# Mutations in a nanobody designed against phosphomevalonate dehydratase

The target is the small subunit of phosphomevalonate dehydratase from archaea of the TACK group. The site spans several β-strands and adjoining loops, where hydrophobic side chains lie beside charged ones. The binder is a 118-residue nanobody. All structures and changes in binding described here are predicted, not measured.

Target sequence: MADVYRGRALVKGFAAGEVLISKEPISFFGDVDPDSGVIVKKGHELRGLSLSGKIFVFPYGIGSTVGSYIIYRLSKKGAAPSAIVNVQSEPIIVAGCVLAKIPLMDRLEVNPLEVLRSGYLVEVNCFKGELRVLSKKA

Starting binder: EVQLVESGGGLVQAGGSLRLSCAASGSTSGIVLQRWYRQAPGKQRELVASIFNGRPLYYVDSVKGRFTISRDNAENTLYLQMNSLKPEDTAVYYCWDFDTDDDGTEYWGQGTQVTVSS

Computed backbone of the complex, before any changes:
Amino acid sequence: MADVYRGRALVKGFAAGEVLISKEPISFFGDVDPDSGVIVKKGHELRGLSLSGKIFVFPYGIGSTVGSYIIYRLSKKGAAPSAIVNVQSEPIIVAGCVLAKIPLMDRLEVNPLEVLRSGYLVEVNCFKGELRVLSKKA
Amino acid sequence: EVQLVESGGGLVQAGGSLRLSCAASGSTSGIVLQRWYRQAPGKQRELVASIFNGRPLYYVDSVKGRFTISRDNAENTLYLQMNSLKPEDTAVYYCWDFDTDDDGTEYWGQGTQVTVSS
Repeated sequence: MADVYRGRALVKGFAAGEVLISKEPISFFGDVDPDSGVIVKKGHELRGLSLSGKIFVFPYGIGSTVGSYIIYRLSKKGAAPSAIVNVQSEPIIVAGCVLAKIPLMDRLEVNPLEVLRSGYLVEVNCFKGELRVLSKKA
Repeated sequence: EVQLVESGGGLVQAGGSLRLSCAASGSTSGIVLQRWYRQAPGKQRELVASIFNGRPLYYVDSVKGRFTISRDNAENTLYLQMNSLKPEDTAVYYCWDFDTDDDGTEYWGQGTQVTVSS
């Protein structure tokens, strides 16, 4: 039976795909190439990987409010994540996801950084407030 | 509102094939996620396969390589091609649709019986 976790749906929508998880907070302005979705910050655990099309999981956003527009630009370039899952989202992430129409969930009943791993296949249902793990075989 | 009708079930010998269909009617423009479930007697309902925006998303391990989920958008019909059937595949098979135009509404078909004899 697949694991299902409840969370707060901040931006409605549905997405499914492979998890990419950052244990570090993300500054979309600076950490992410705004055209490709590649993480470019030196020393970042995910440097060189693209968040494009992923279910992107990270604790919270940091940095400039320009980050909201970077999320929007990624969407316009077809390089945005398919959904974002935070431990707890900030206004920068919320505003960006509203503009980009990216499903956004936070405050899961369990810490997503503890129960998810990169490569997991999940569904993010921001109509029901549910995250379902379909496969752990990455 | 969406109505789902399954067809294509029946009795088949082990090793045989069946193709299940699920025709959707009504207000279908918001359907983005579709699934096949099955329920064998005395067991819980099991997710068999799913398709998201026309692309297969998931298969339960017991059917990988044998079952194929697909969709015909022009006919609003979901399919499950079931090859190399085993007695363990005997169940009532249900289609399930998720509609985002209805603010996240689930729709279920009535089910079609598949029986695989040894």

Numbering is sequential along each chain and follows no antibody scheme. Each mutant is made from, and compared with, the best design so far, called the template.

## p.Ser50Ala and p.Leu57Phe

In CDR2, Ser50 grazes target Glu123, while Leu57 rests against target Ala16, Leu121, Glu123 and Leu134. The two mutations are predicted to make the binder far inferior to the template. No reliable binding pose emerges. A rigid ring may crowd this patch, but its effect cannot be separated from the loss of the serine hydroxyl.

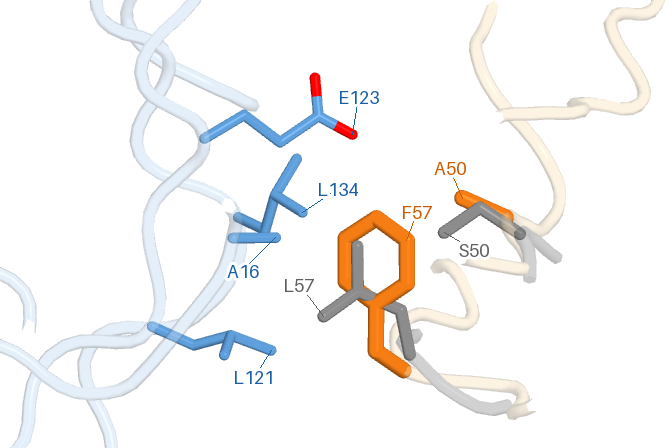
Mutations p.Leu57Phe and p.Ser50Ala, with old side chains gray, new ones orange, and target Ala16, Leu121, Glu123 and Leu134 blue. The close-ups each come from a single predicted structure, whose polar contacts are dashed; the discussion ignores those that don't recur across predictions.

## p.Tyr58Leu

Tyr58 of CDR2 lies against target Leu134. The modeled interaction loses much of its strength relative to the template. The mutant cannot be placed with confidence, suggesting that a branched aliphatic side chain is a poor substitute for a flat ring here.

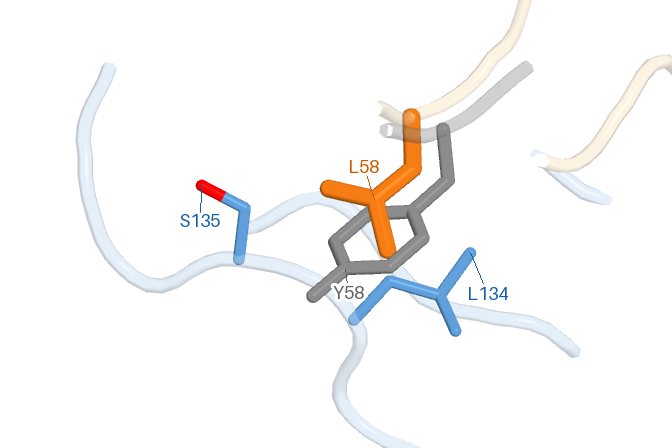
Mutation p.Tyr58Leu with target Leu134 and Ser135.

## p.Phe52Tyr

Phe52 of CDR2 covers target Phe14, Ala15 and Ala16. Per the model, binding moves upward, and this mutant becomes the template. Tyr52 keeps the same partners, while binder Leu57 leaves target Glu123 and binder Phe98 leaves target Lys128. The hydroxyl may suit a partly exposed position, although no new hydrogen bond explains the gain.

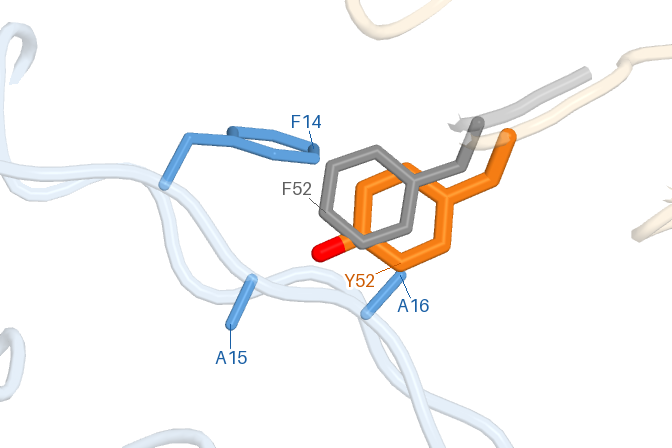
Mutation p.Phe52Tyr with target Phe14, Ala15 and Ala16.

## p.Phe98Leu and p.Thr100Val

In CDR3, Phe98 contacts target Phe14, Asn125 and Phe127, and Thr100 also meets Phe127. When both mutations are modeled, the complex is stabilized, and both are carried forward. Leu98 retains only Phe14, and Val100 stays on Phe127. Exchanging a hydroxyl for a methyl plausibly suits that aromatic neighbor, and leucine may fit more easily, but either mutation could be responsible.

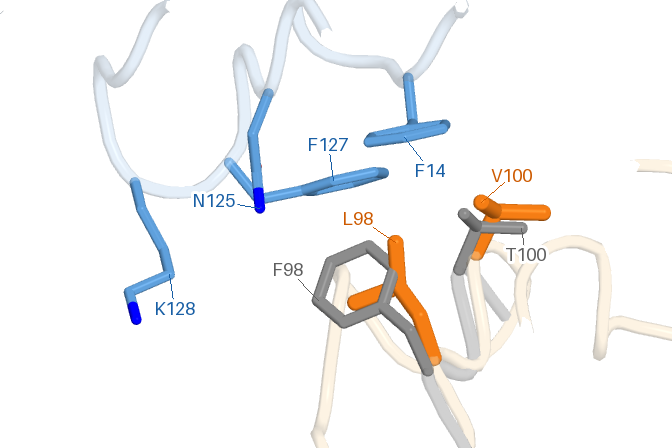
Mutations p.Phe98Leu and p.Thr100Val with target Phe14, Asn125, Phe127 and Lys128.

## p.Tyr58Phe and p.Asp102Asn

Binder Tyr58 contacts target Leu134, whereas Asp102 of CDR3 has no consistent partner. Modeling suggests that the binder roughly retains its affinity, and the template stands. Phe58 still meets Leu134, and Asn102 remains unengaged, so the hydroxyl and the negative charge both appear dispensable.

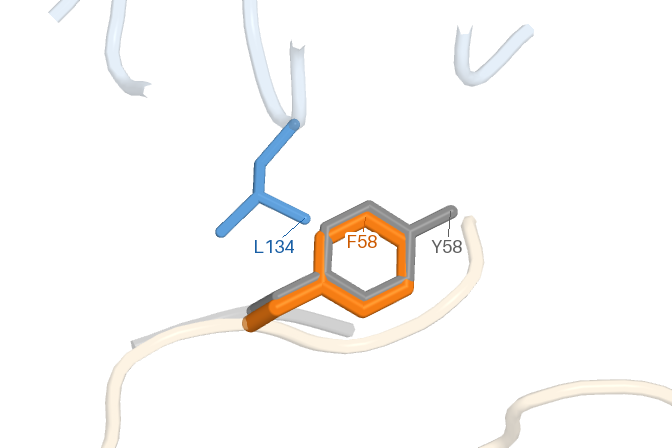
Mutation p.Tyr58Phe with target Leu134.

## p.Ser50Pro and p.Gly104Ser

Binder Ser50 has no stable contact in this template, and Gly104 of CDR3 brushes target Phe127. In predicted binding, the double mutant is far inferior to the template. Pro50 grazes target Glu123 and Ser104 hydrogen-bonds to the Phe127 backbone, but the whole binder shifts. Its Tyr52 trades target Ala15 and Ala16 for Phe127, and its Leu57 trades Leu121 for Phe14. Proline may distort the strand leading into CDR2, or CDR3 may need glycine's flexibility.

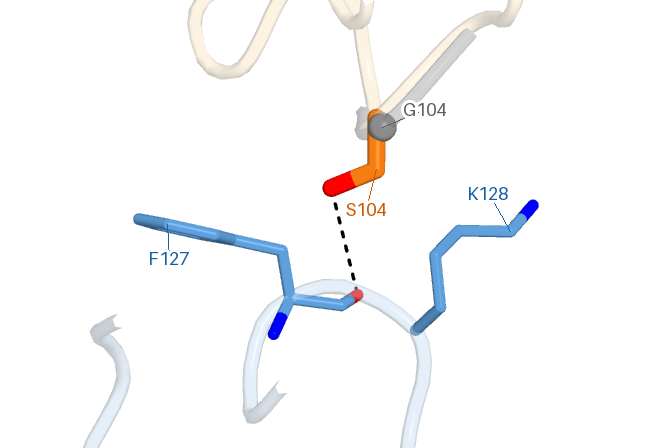
Mutation p.Gly104Ser with target Phe127 and Lys128, the old binder superimposed on the new pose.

## p.Arg35Ser and p.Leu98Ser

Arg35 of CDR1 forms a salt bridge with target Glu123, close to the like-charged target Arg132. Binder Leu98 leans on target Phe14. The computed interaction is far weaker than the template's, and no credible pose is found. Serine can replace neither the charge nor the hydrophobic surface, and either loss could account for the result.

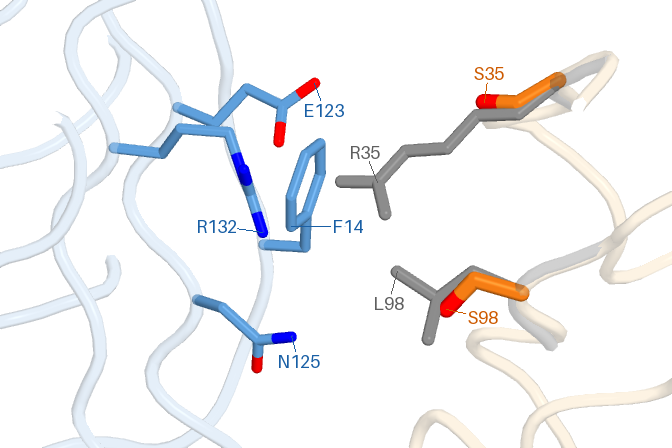
Mutations p.Leu98Ser and p.Arg35Ser, superimposed on the earlier pose, with target Phe14, Glu123, Asn125 and Arg132.

## p.Val100Leu and p.Gly104Ser

Binder Val100 sits against target Phe127, which binder Gly104 touches lightly. Modeled binding falls steeply relative to the template. The mutant has no well-defined position on the target. Leucine may be too long, although a second large loss involving p.Gly104Ser casts suspicion on the serine.

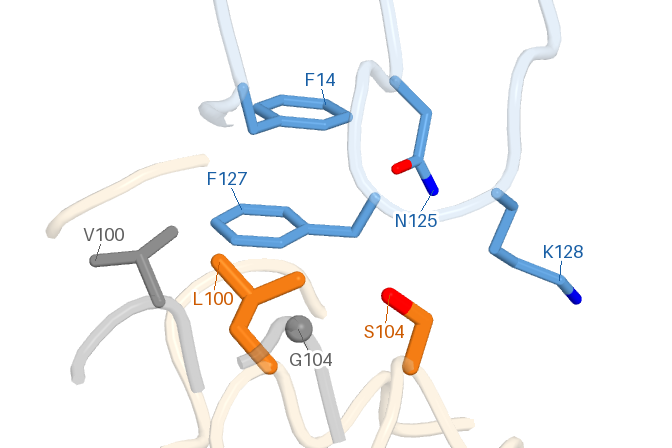
Mutations p.Val100Leu and p.Gly104Ser with target Phe14, Asn125, Phe127 and Lys128.

## p.Tyr52Trp

Binder Tyr52 lies along target Phe14, Ala15 and Ala16. With tryptophan modeled in its place, the complex is destabilized, and tyrosine is kept. Trp52 touches the same residues, so the contacts do not explain the loss. This stretch of strand may accommodate a single ring better than the bulkier indole.

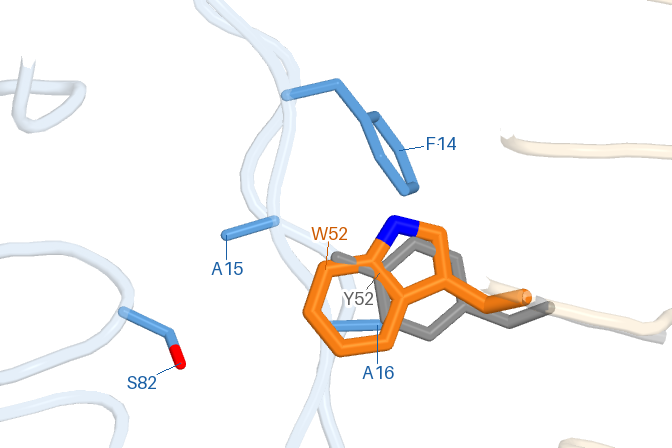
Mutation p.Tyr52Trp with target Phe14, Ala15, Ala16 and Ser82.

## p.Leu33Ala and p.Asn53Arg

Leu33 of CDR1 contacts target Phe14, while Asn53 of CDR2 has no regular partner. Modeling suggests that the binder gains affinity, and both mutations enter the template. Ala33 still reaches Phe14, Arg53 makes no lasting contact, and framework Asp61 gains a salt bridge with target Lys137. Less bulk beside Phe14 may let the binder settle differently, but the contribution of each mutation is unresolved.

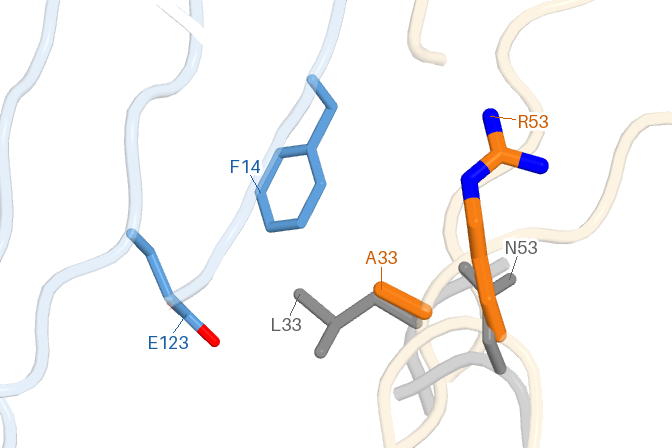
Mutations p.Leu33Ala and p.Asn53Arg with target Phe14 and Glu123.

## p.Arg55Gly

Arg55 of CDR2 makes no persistent contact with the target. Glycine leaves predicted binding about on par with the template and is not adopted. Gly55 is likewise unengaged. Binder Tyr52 gains a hydrogen bond to target Glu123 and contact with Leu134 but loses Ala15, while binder Leu57 leaves Leu121 and Leu134. These changes may offset one another.

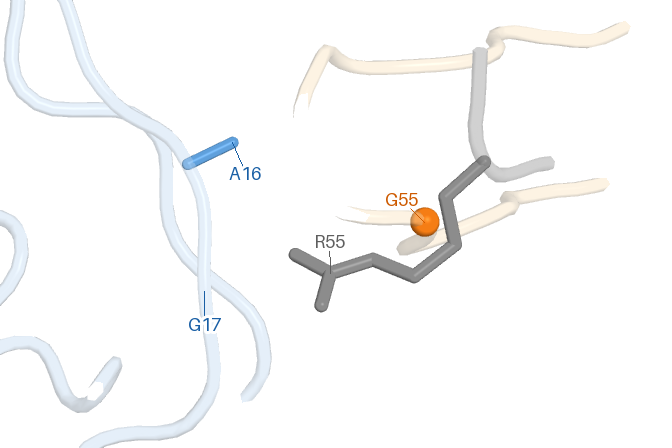
Mutation p.Arg55Gly with target Ala16 and Gly17.

## p.Leu57Ile and p.Leu98Phe

Binder Leu57 rests on target Leu121 and Leu134, and binder Leu98 on target Phe14. The predicted interaction weakens greatly against the template. Phe98 regains target Asn125 and Phe127, but Ile57 only skims Ala16 and Leu121, and binder Tyr58 loses Leu134. Isoleucine's β-branch may disturb CDR2 packing, and restoring the larger residue at 98 may also carry a cost.

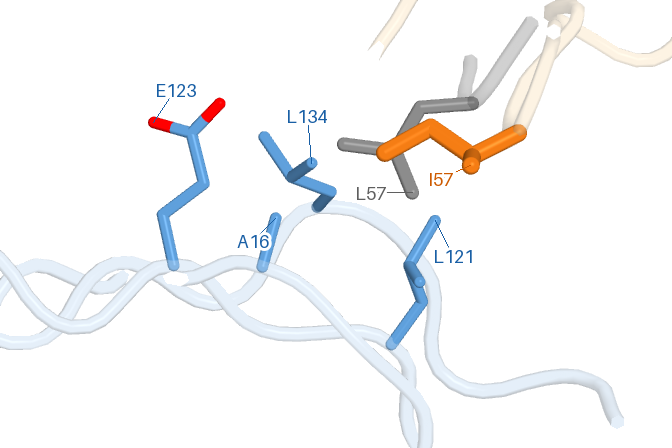
Mutation p.Leu57Ile with target Ala16, Leu121, Glu123 and Leu134.

## p.Arg35Gly and p.Ser50Trp

Binder Arg35 pairs with target Glu123, and binder Ser50 lightly touches Glu123 and Leu134. The modeled complex is severely destabilized relative to the template, with no trustworthy pose. Removing the salt bridge, forcing an indole in beside it, or both probably disrupt the interface.

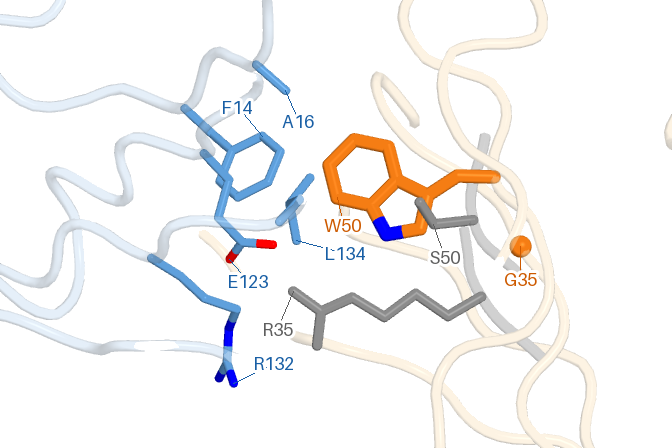
Mutations p.Ser50Trp and p.Arg35Gly with target Phe14, Ala16, Glu123, Arg132 and Leu134.

## p.Tyr58Phe

Binder Tyr58, which contacts target Leu134, is here changed to phenylalanine on its own. Predicted affinity is about the same, and the template is unchanged. Phe58 preserves the contact. Together with the leucine result, this implies that the ring matters more than the hydroxyl.

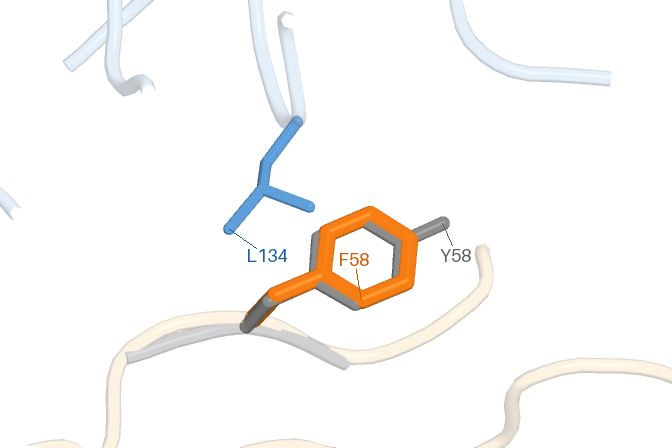
Mutation p.Tyr58Phe beside target Leu134.

## p.Leu57Gln

Binder Leu57 lies against target Leu121 and Leu134. Per the model, binding moves neither clearly up nor down, and leucine stays. Gln57 instead meets target Ala16, binder Tyr52 hydrogen-bonds to the Phe14 backbone, and binder Asp61 loses its bridge to Lys137. A flexible polar residue thus seems tolerated, so shape may matter more here than hydrophobicity.

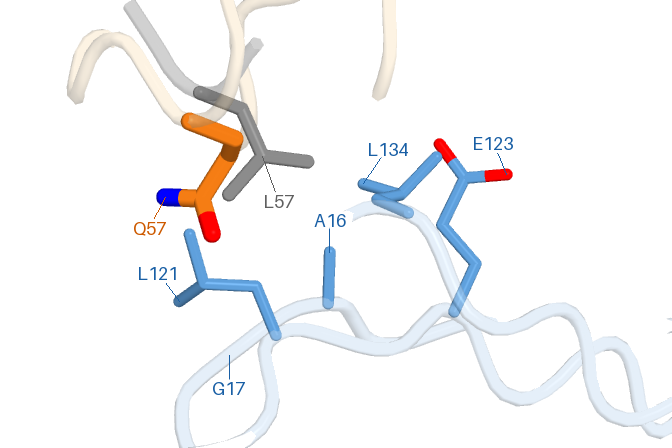
Mutation p.Leu57Gln with target Ala16, Gly17, Leu121, Glu123 and Leu134.

## The design with p.Leu33Ala, p.Phe52Tyr, p.Asn53Arg, p.Phe98Leu and p.Thr100Val

The best design carries these five mutations. It is predicted to bind far better than the starting nanobody, with moderate confidence in the modeled interface.

Final binder: EVQLVESGGGLVQAGGSLRLSCAASGSTSGIVAQRWYRQAPGKQRELVASIYRGRPLYYVDSVKGRFTISRDNAENTLYLQMNSLKPEDTAVYYCWDLDVDDDGTEYWGQGTQVTVSS

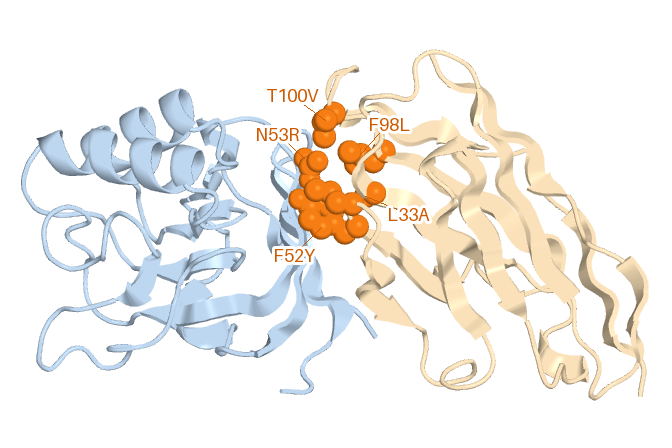
The final complex, with the target pale blue, the binder pale orange and the mutated side chains as orange spheres.

The predictions favor a binder that covers target Phe14 through Ala16 with Tyr52, sets an aromatic ring at 58 against target Leu134, and has leucine or glutamine at 57. Around target Phe14 and Phe127, they favor the compact aliphatic residues Ala33, Leu98 and Val100, although each arrives as part of a pair. Salt bridges complete the interface, joining binder Arg35, Asp61, Asp103 and Glu106 to target Glu123, Lys137, Lys12 and Lys128, respectively. Binder positions 55 and 102 appear permissive.

The predictions disfavor tryptophan at 52 and leucine at 58. On the less direct evidence of double mutants, they also argue against phenylalanine or isoleucine at 57 and against replacing the binder's Arg35, Ser50 or Gly104.